# Reading a nanobody interface, edit by edit

How does a small protein hold a surface where strand, helix and loop meet, and where greasy side chains lie among polar and acidic ones? Burying the greasy ones is favorable, but any polar group stripped of its water needs a new partner. This is the problem posed by our target, a threonyl-tRNA synthetase editing domain-containing protein from Actinoallomurus.

Target sequence: MKILCLECRATEYVLEYPTQSSVELENTALPSLNWDHCLLLLVTIEPGDSKKVRHAAKAVRRVFRKTNAKSIVINGFAHLSHTLASIEESHQAIAALRDRLMESIPCQVEMTPFGWQKSFKLDVMGNSGSQRFIHV

Starting nanobody: QVQLQESGGGLVQAGGSLRLSCAASGRTSGIYVMAWFRQTPGKEREFVAAIKWDDDSTLYADSVKGRLTISRGNAKNTVSLQMNVLKPDDTAVYYCAAVQVRDRRLKFYWGQGTQVTVSS

Nothing here is measured at the bench: structures and effects on binding alike come from computation. Residues are numbered sequentially along each chain, without an antibody numbering scheme, and the CDRs are the nanobody's variable loops. Every edit is made in the nanobody, and each design is compared with the baseline, the best design so far.

## Design 1: V33D

Would V33D, in CDR1, be preferred over the baseline for engaging the target?

Result: No, the baseline is predicted to bind far better. V33 rests against the target's P18, whereas with aspartate the model finds no reliable way to dock the nanobody. A proline ring offers a carboxylate no hydrogen bond, so the likely cost is a charge buried without a partner.

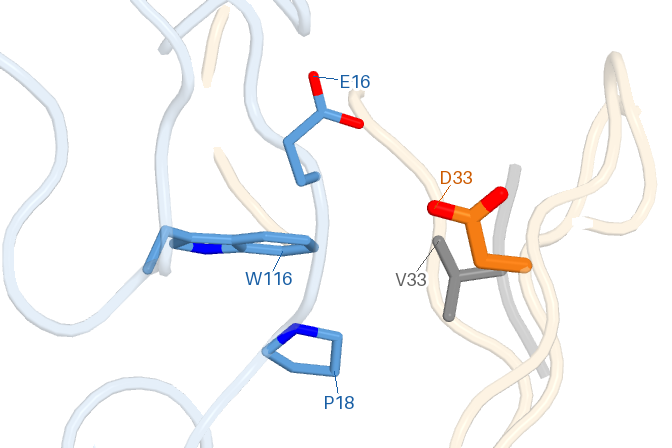
V33D laid onto the baseline pose near target E16, P18 and W116, with the old side chain gray, the new one orange and target residues blue. Throughout, dashed lines are the polar contacts of just the one model drawn; some don't hold up in repeat predictions, and the text doesn't count them.

## Design 2: K52F and S57W

Does the design with K52F and S57W, both in CDR2, bind less well than the baseline?

Result: Yes, far less well, by prediction. K52 lies along target E16 and Y17 and forms a salt bridge with E16, while S57 hydrogen-bonds to Y17. With large aromatics in both places, no dependable pose emerges. Lost polar pairing and added bulk are both plausible causes, and this design cannot separate the edits.

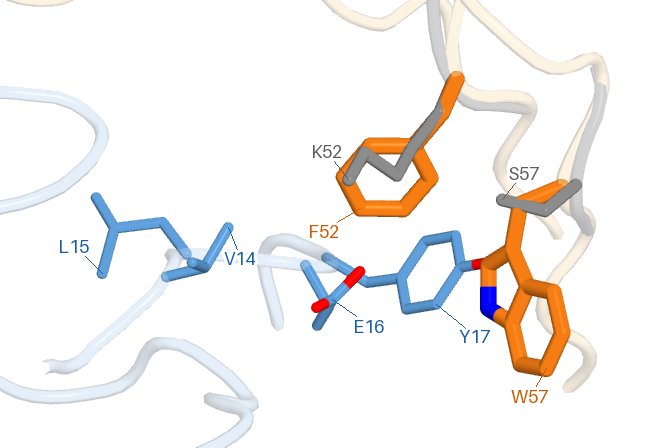
K52F and S57W laid onto the baseline pose beside target V14, L15, E16 and Y17.

## Design 3: K52R and L106R

With K52R in CDR2 and L106R in CDR3, does the nanobody bind more or less avidly than the baseline?

Result: Far less avidly, the model predicts, and its placement becomes uncertain. Arginine keeps the charge that K52 offers target E16, though in a broader shape. L106 nestles against target L15, P31 and W116, with a backbone hydrogen bond to N27. That greasy setting seems ill suited to arginine, but either edit could be responsible.

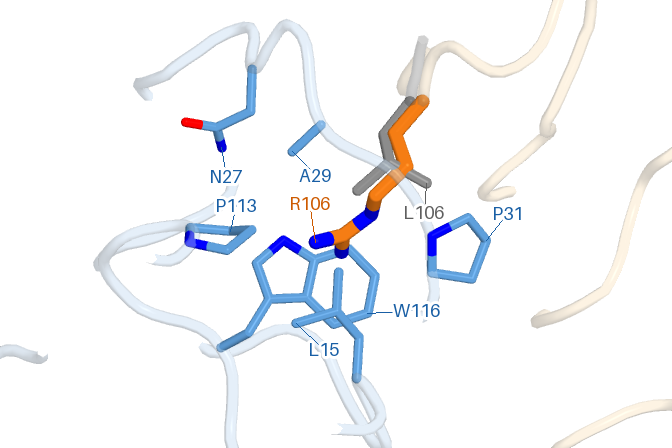
L106R laid onto the baseline pose among target L15, N27, A29, P31, P113 and W116.

## Design 4: K52L

Would K52L on its own be preferred over the baseline?

Result: No, predicted binding is far weaker, with no convincing pose. Leucine supplies hydrocarbon, as the stem of lysine does against target E16 and Y17, but it cannot form the salt bridge. This single edit suggests that the charged tip matters.

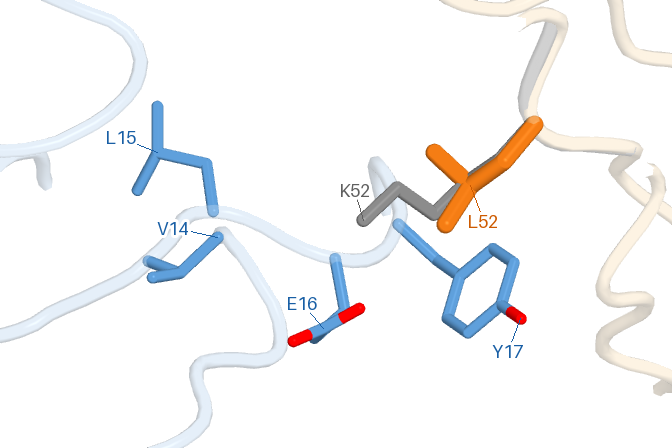
K52L laid onto the baseline pose beside target V14, L15, E16 and Y17.

## Design 5: F108W

Does F108W, in CDR3, bind less well than the baseline?

Result: No, it is predicted to bind better. F108 touches target P18, S22, V23 and W116. Tryptophan keeps P18, S22 and V23 and reaches E26, though W116 drops from its contacts in this model. Nearby, the nanobody's L106 trades target L15 for A29. The larger ring system may cover this mixed surface more fully. F108W joins the baseline.

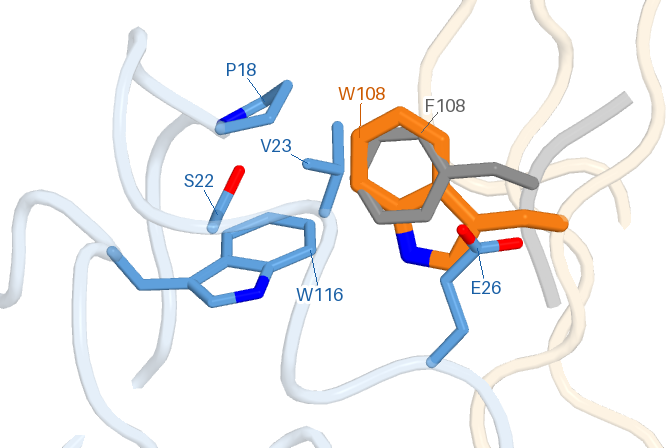
F108W with target P18, S22, V23, E26 and W116.

## Design 6: A35L

Does A35L, in CDR1, make the nanobody bind more or less avidly than the baseline?

Result: Far less avidly, according to the computation. A35 has no lasting contact with the target, yet leucine leaves the complex without a trustworthy pose. The contacts do not explain this; perhaps the larger side chain crowds its neighbors within the nanobody.

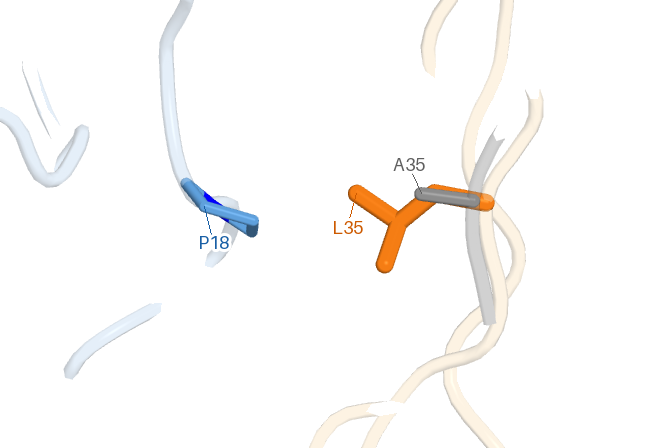
A35L near target P18.

## Design 7: L106T

Would L106T, in CDR3, be preferred over the baseline?

Result: No, the baseline is expected to bind better. In the present baseline, L106 sits against target A29, P31 and W116, and its backbone hydrogen-bonds to that of A29. Threonine retains only the packing against A29. Shorter and more polar, it appears unable to fill the space beside the proline and tryptophan rings.

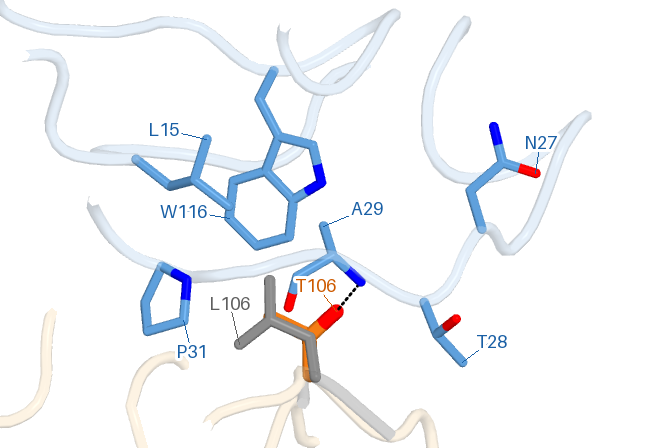
L106T among target L15, N27, T28, A29, P31 and W116.

## Design 8: V101R

Does V101R, also in CDR3, bind less well than the baseline?

Result: Yes, the predicted loss is large. V101 leans on target P31, and the arginine design cannot be placed with confidence. A long, charged side chain may be hard to accommodate where a compact, nonpolar one meets the proline.

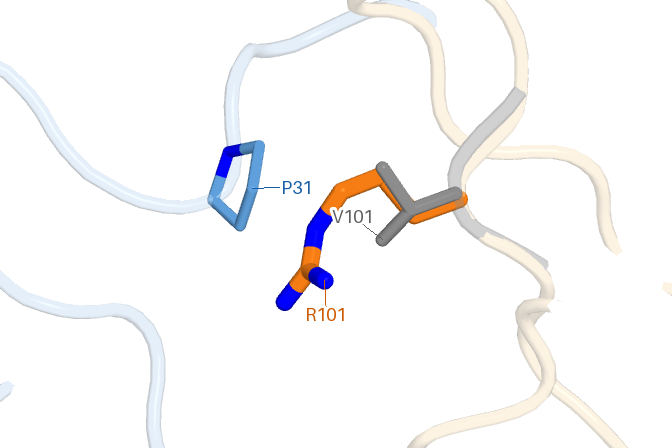
V101R beside target P31.

## Design 9: S57G

With S57G in CDR2, is binding more or less avid than in the baseline?

Result: More avid, the model predicts. S57 hydrogen-bonds to target Y17, while glycine only grazes that residue, so the contacts do not account for the gain. Glycine may let the loop settle more comfortably, and a hydrogen bond can be worth little when water could supply it instead. S57G is carried forward alongside F108W.

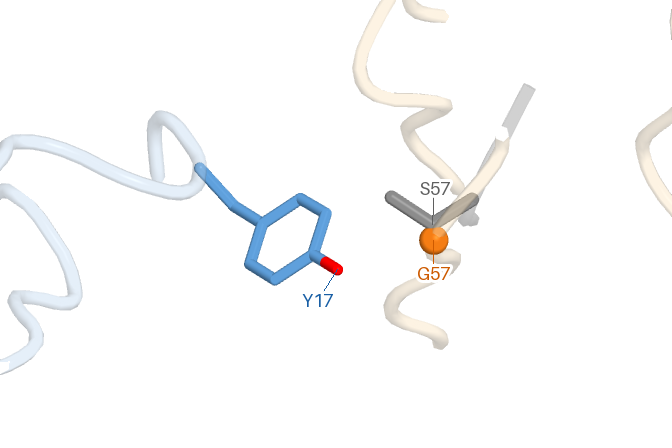
S57G beside target Y17.

## Design 10: L106Y

Would L106Y be preferred over the baseline for engaging the target?

Result: No, its computed binding is far poorer. Leucine's fit against target A29, P31 and W116, and its backbone bond to A29, give way to an unresolved pose. Since threonine also falls short here, the position seems to need a particular size and shape, with tyrosine probably too bulky.

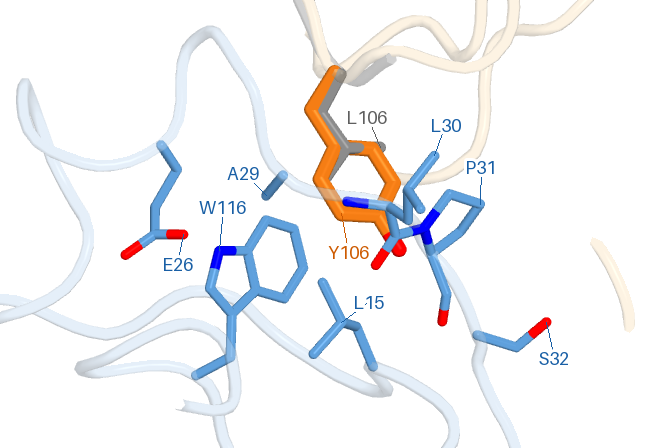
L106Y laid onto the baseline pose among target L15, E26, A29, L30, P31, S32 and W116.

## Design 11: K52M

Does K52M bind less well than the baseline?

Result: Yes, far less well in the prediction, and no reliable pose is found. Methionine is unbranched and flexible, a close mimic of the lysine stem that runs along target E16 and Y17. It lacks the charge, however, which strengthens the inference that the salt bridge to E16 is important.

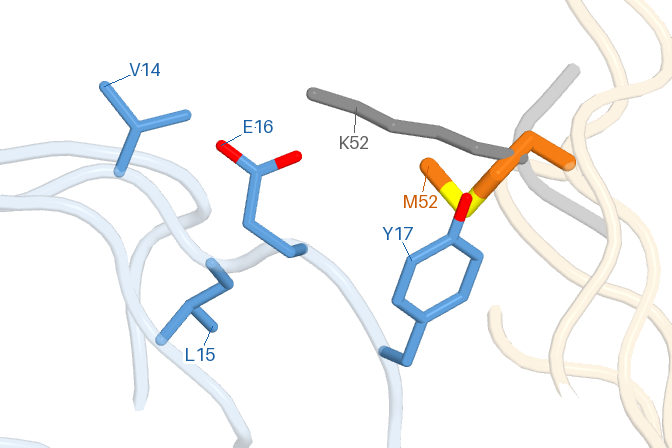
K52M beside target V14, L15, E16 and Y17.

## Design 12: K52Y

Does K52Y bind more or less avidly than the baseline?

Result: Far less avidly, as modelled, again without a settled pose. Tyrosine could in principle touch target Y17 and donate a hydrogen bond to E16, as lysine's replacement. A neutral hydroxyl on a rigid ring seems a poor substitute for a positive charge on a flexible arm.

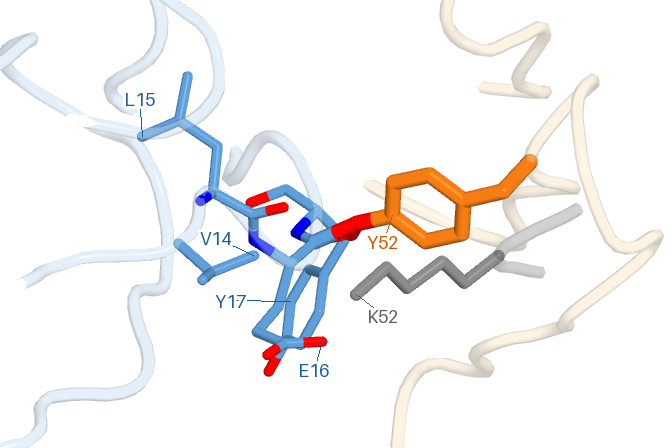
K52Y beside target V14, L15, E16 and Y17.

## Design 13: L106V

Would L106V be preferred over the baseline?

Result: No, predicted binding is weaker. Valine preserves both the backbone hydrogen bond and the packing with target A29, but loses P31 and W116. The nanobody's Y32 also slips off P31. Being nonpolar is apparently insufficient: the side chain must also reach the rings.

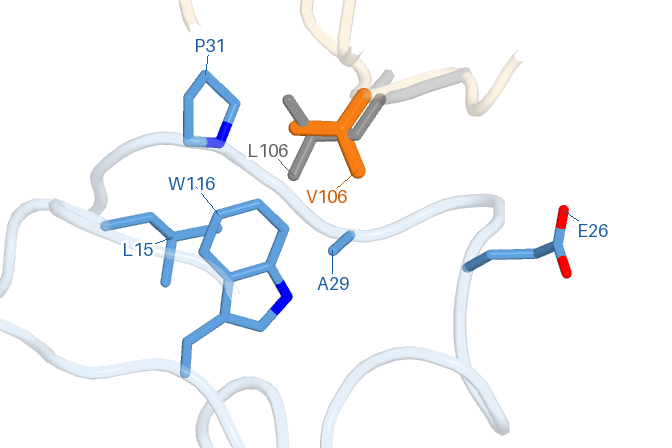
L106V among target L15, E26, A29, P31 and W116.

## Design 14: Y32D

Does Y32D, in CDR1, bind less well than the baseline?

Result: Yes, it is predicted to be far weaker. Y32 lies against target L15 and P31 and hydrogen-bonds to the L15 backbone, while aspartate makes no persistent contact. Tyrosine probably suits this spot because its ring covers nonpolar surface while its hydroxyl can meet a backbone partner.

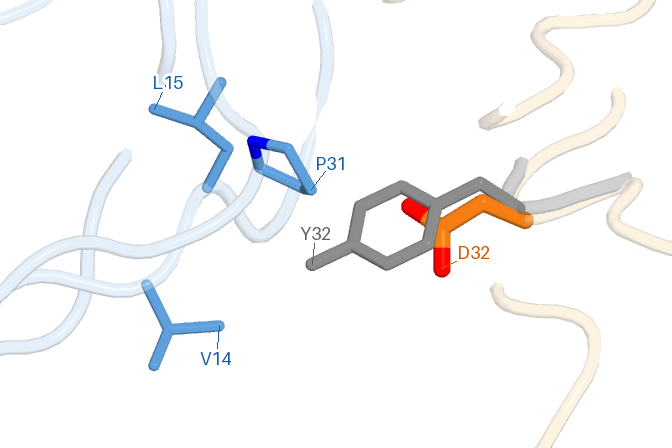
Y32D near target V14, L15 and P31.

## Design 15: R105K and L106I

With R105K and L106I together in CDR3, is binding more or less avid than in the baseline?

Result: Less avid, by the model's estimate. R105 rests on target T28, whereas lysine only brushes A29, L30 and P31. Isoleucine keeps leucine's packing against target A29, P31 and W116 but loses the backbone hydrogen bond, and the nanobody's Y32 loses P31. Even conservative swaps may shift a loop, though neither edit can be singled out.

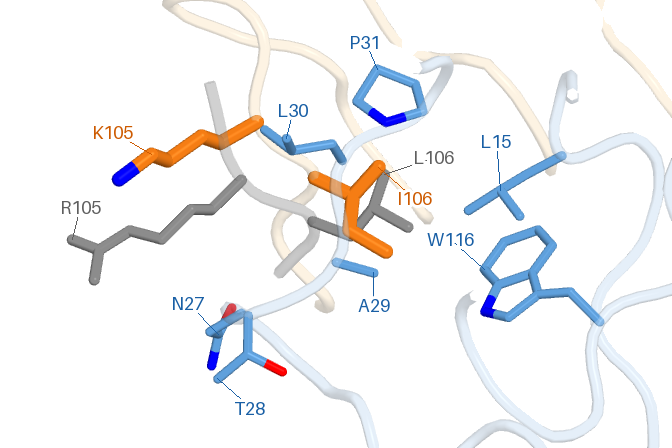
R105K and L106I among target L15, N27, T28, A29, L30, P31 and W116.

## Design 16: I31R and R104K

Would I31R in CDR1 together with R104K in CDR3 be preferred over the baseline?

Result: Yes, the pair is predicted to bind better. Neither isoleucine nor arginine at nanobody position 31 holds a steady contact, and lysine at 104 skims target A29, L30 and P31, as arginine does in the baseline. The differences lie elsewhere: the nanobody's R105 gains a hydrogen bond to the target's T28 backbone and contact with L30, while V101 loses P31. The benefit may therefore be indirect, and it cannot be assigned to either edit. Both are kept.

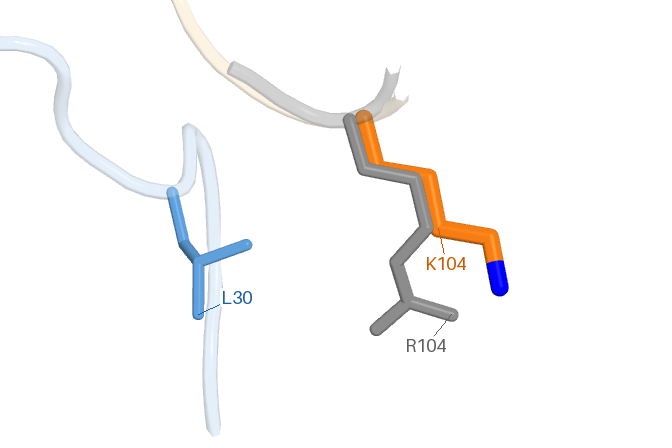
R104K beside target L30.

## What this target wants

The best design overall carries I31R, S57G, R104K and F108W. It is predicted to bind far better than the starting nanobody, although its modelled interface is only moderately confident.

Final nanobody: QVQLQESGGGLVQAGGSLRLSCAASGRTSGRYVMAWFRQTPGKEREFVAAIKWDDDGTLYADSVKGRLTISRGNAKNTVSLQMNVLKPDDTAVYYCAAVQVRDKRLKWYWGQGTQVTVSS

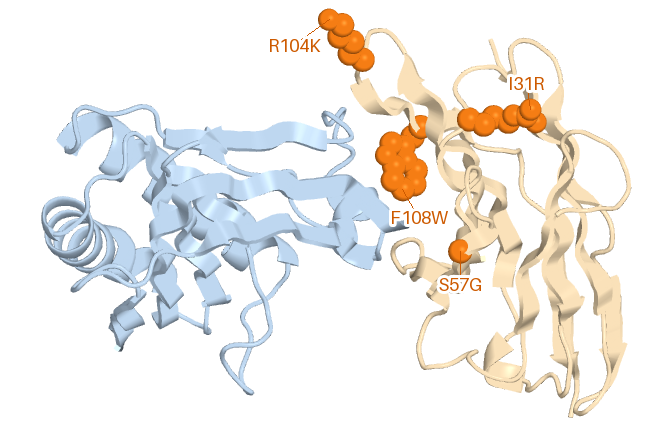
The whole final complex, with the target pale blue, the nanobody pale orange and the side chains that differ from the start as orange spheres.

Along the target's strand, the predictions favor lysine at nanobody position 52 to pair with E16, tyrosine at 32 to meet the L15 backbone and P31, and a small nonpolar residue at 33 against P18. They prefer glycine to serine at 57, and alanine to leucine at 35.

In CDR3, they favor leucine at 106, which combines packing against target P31 and W116 with a backbone bond to A29. They also favor tryptophan at 108, which in the final model touches target P18, S22 and W116. The nanobody's R105 holds target T28 and L30, though its role is never tested alone.

Unedited positions complete the modelled interface. The nanobody's F37 and W110 meet target V23, F47 covers P18 through Q20, T58 and L59 engage Y17, and V99 touches W116. Its E44 sits close to the like charge of target E24, an untested possible liability.

The predictions argue against neutral replacements for K52, aspartate at 32 or 33, arginine at 101, and shorter or bulkier side chains at 106. What they favor is closely fitted nonpolar contact around the target's prolines and tryptophan, with a positive charge placed to meet its E16.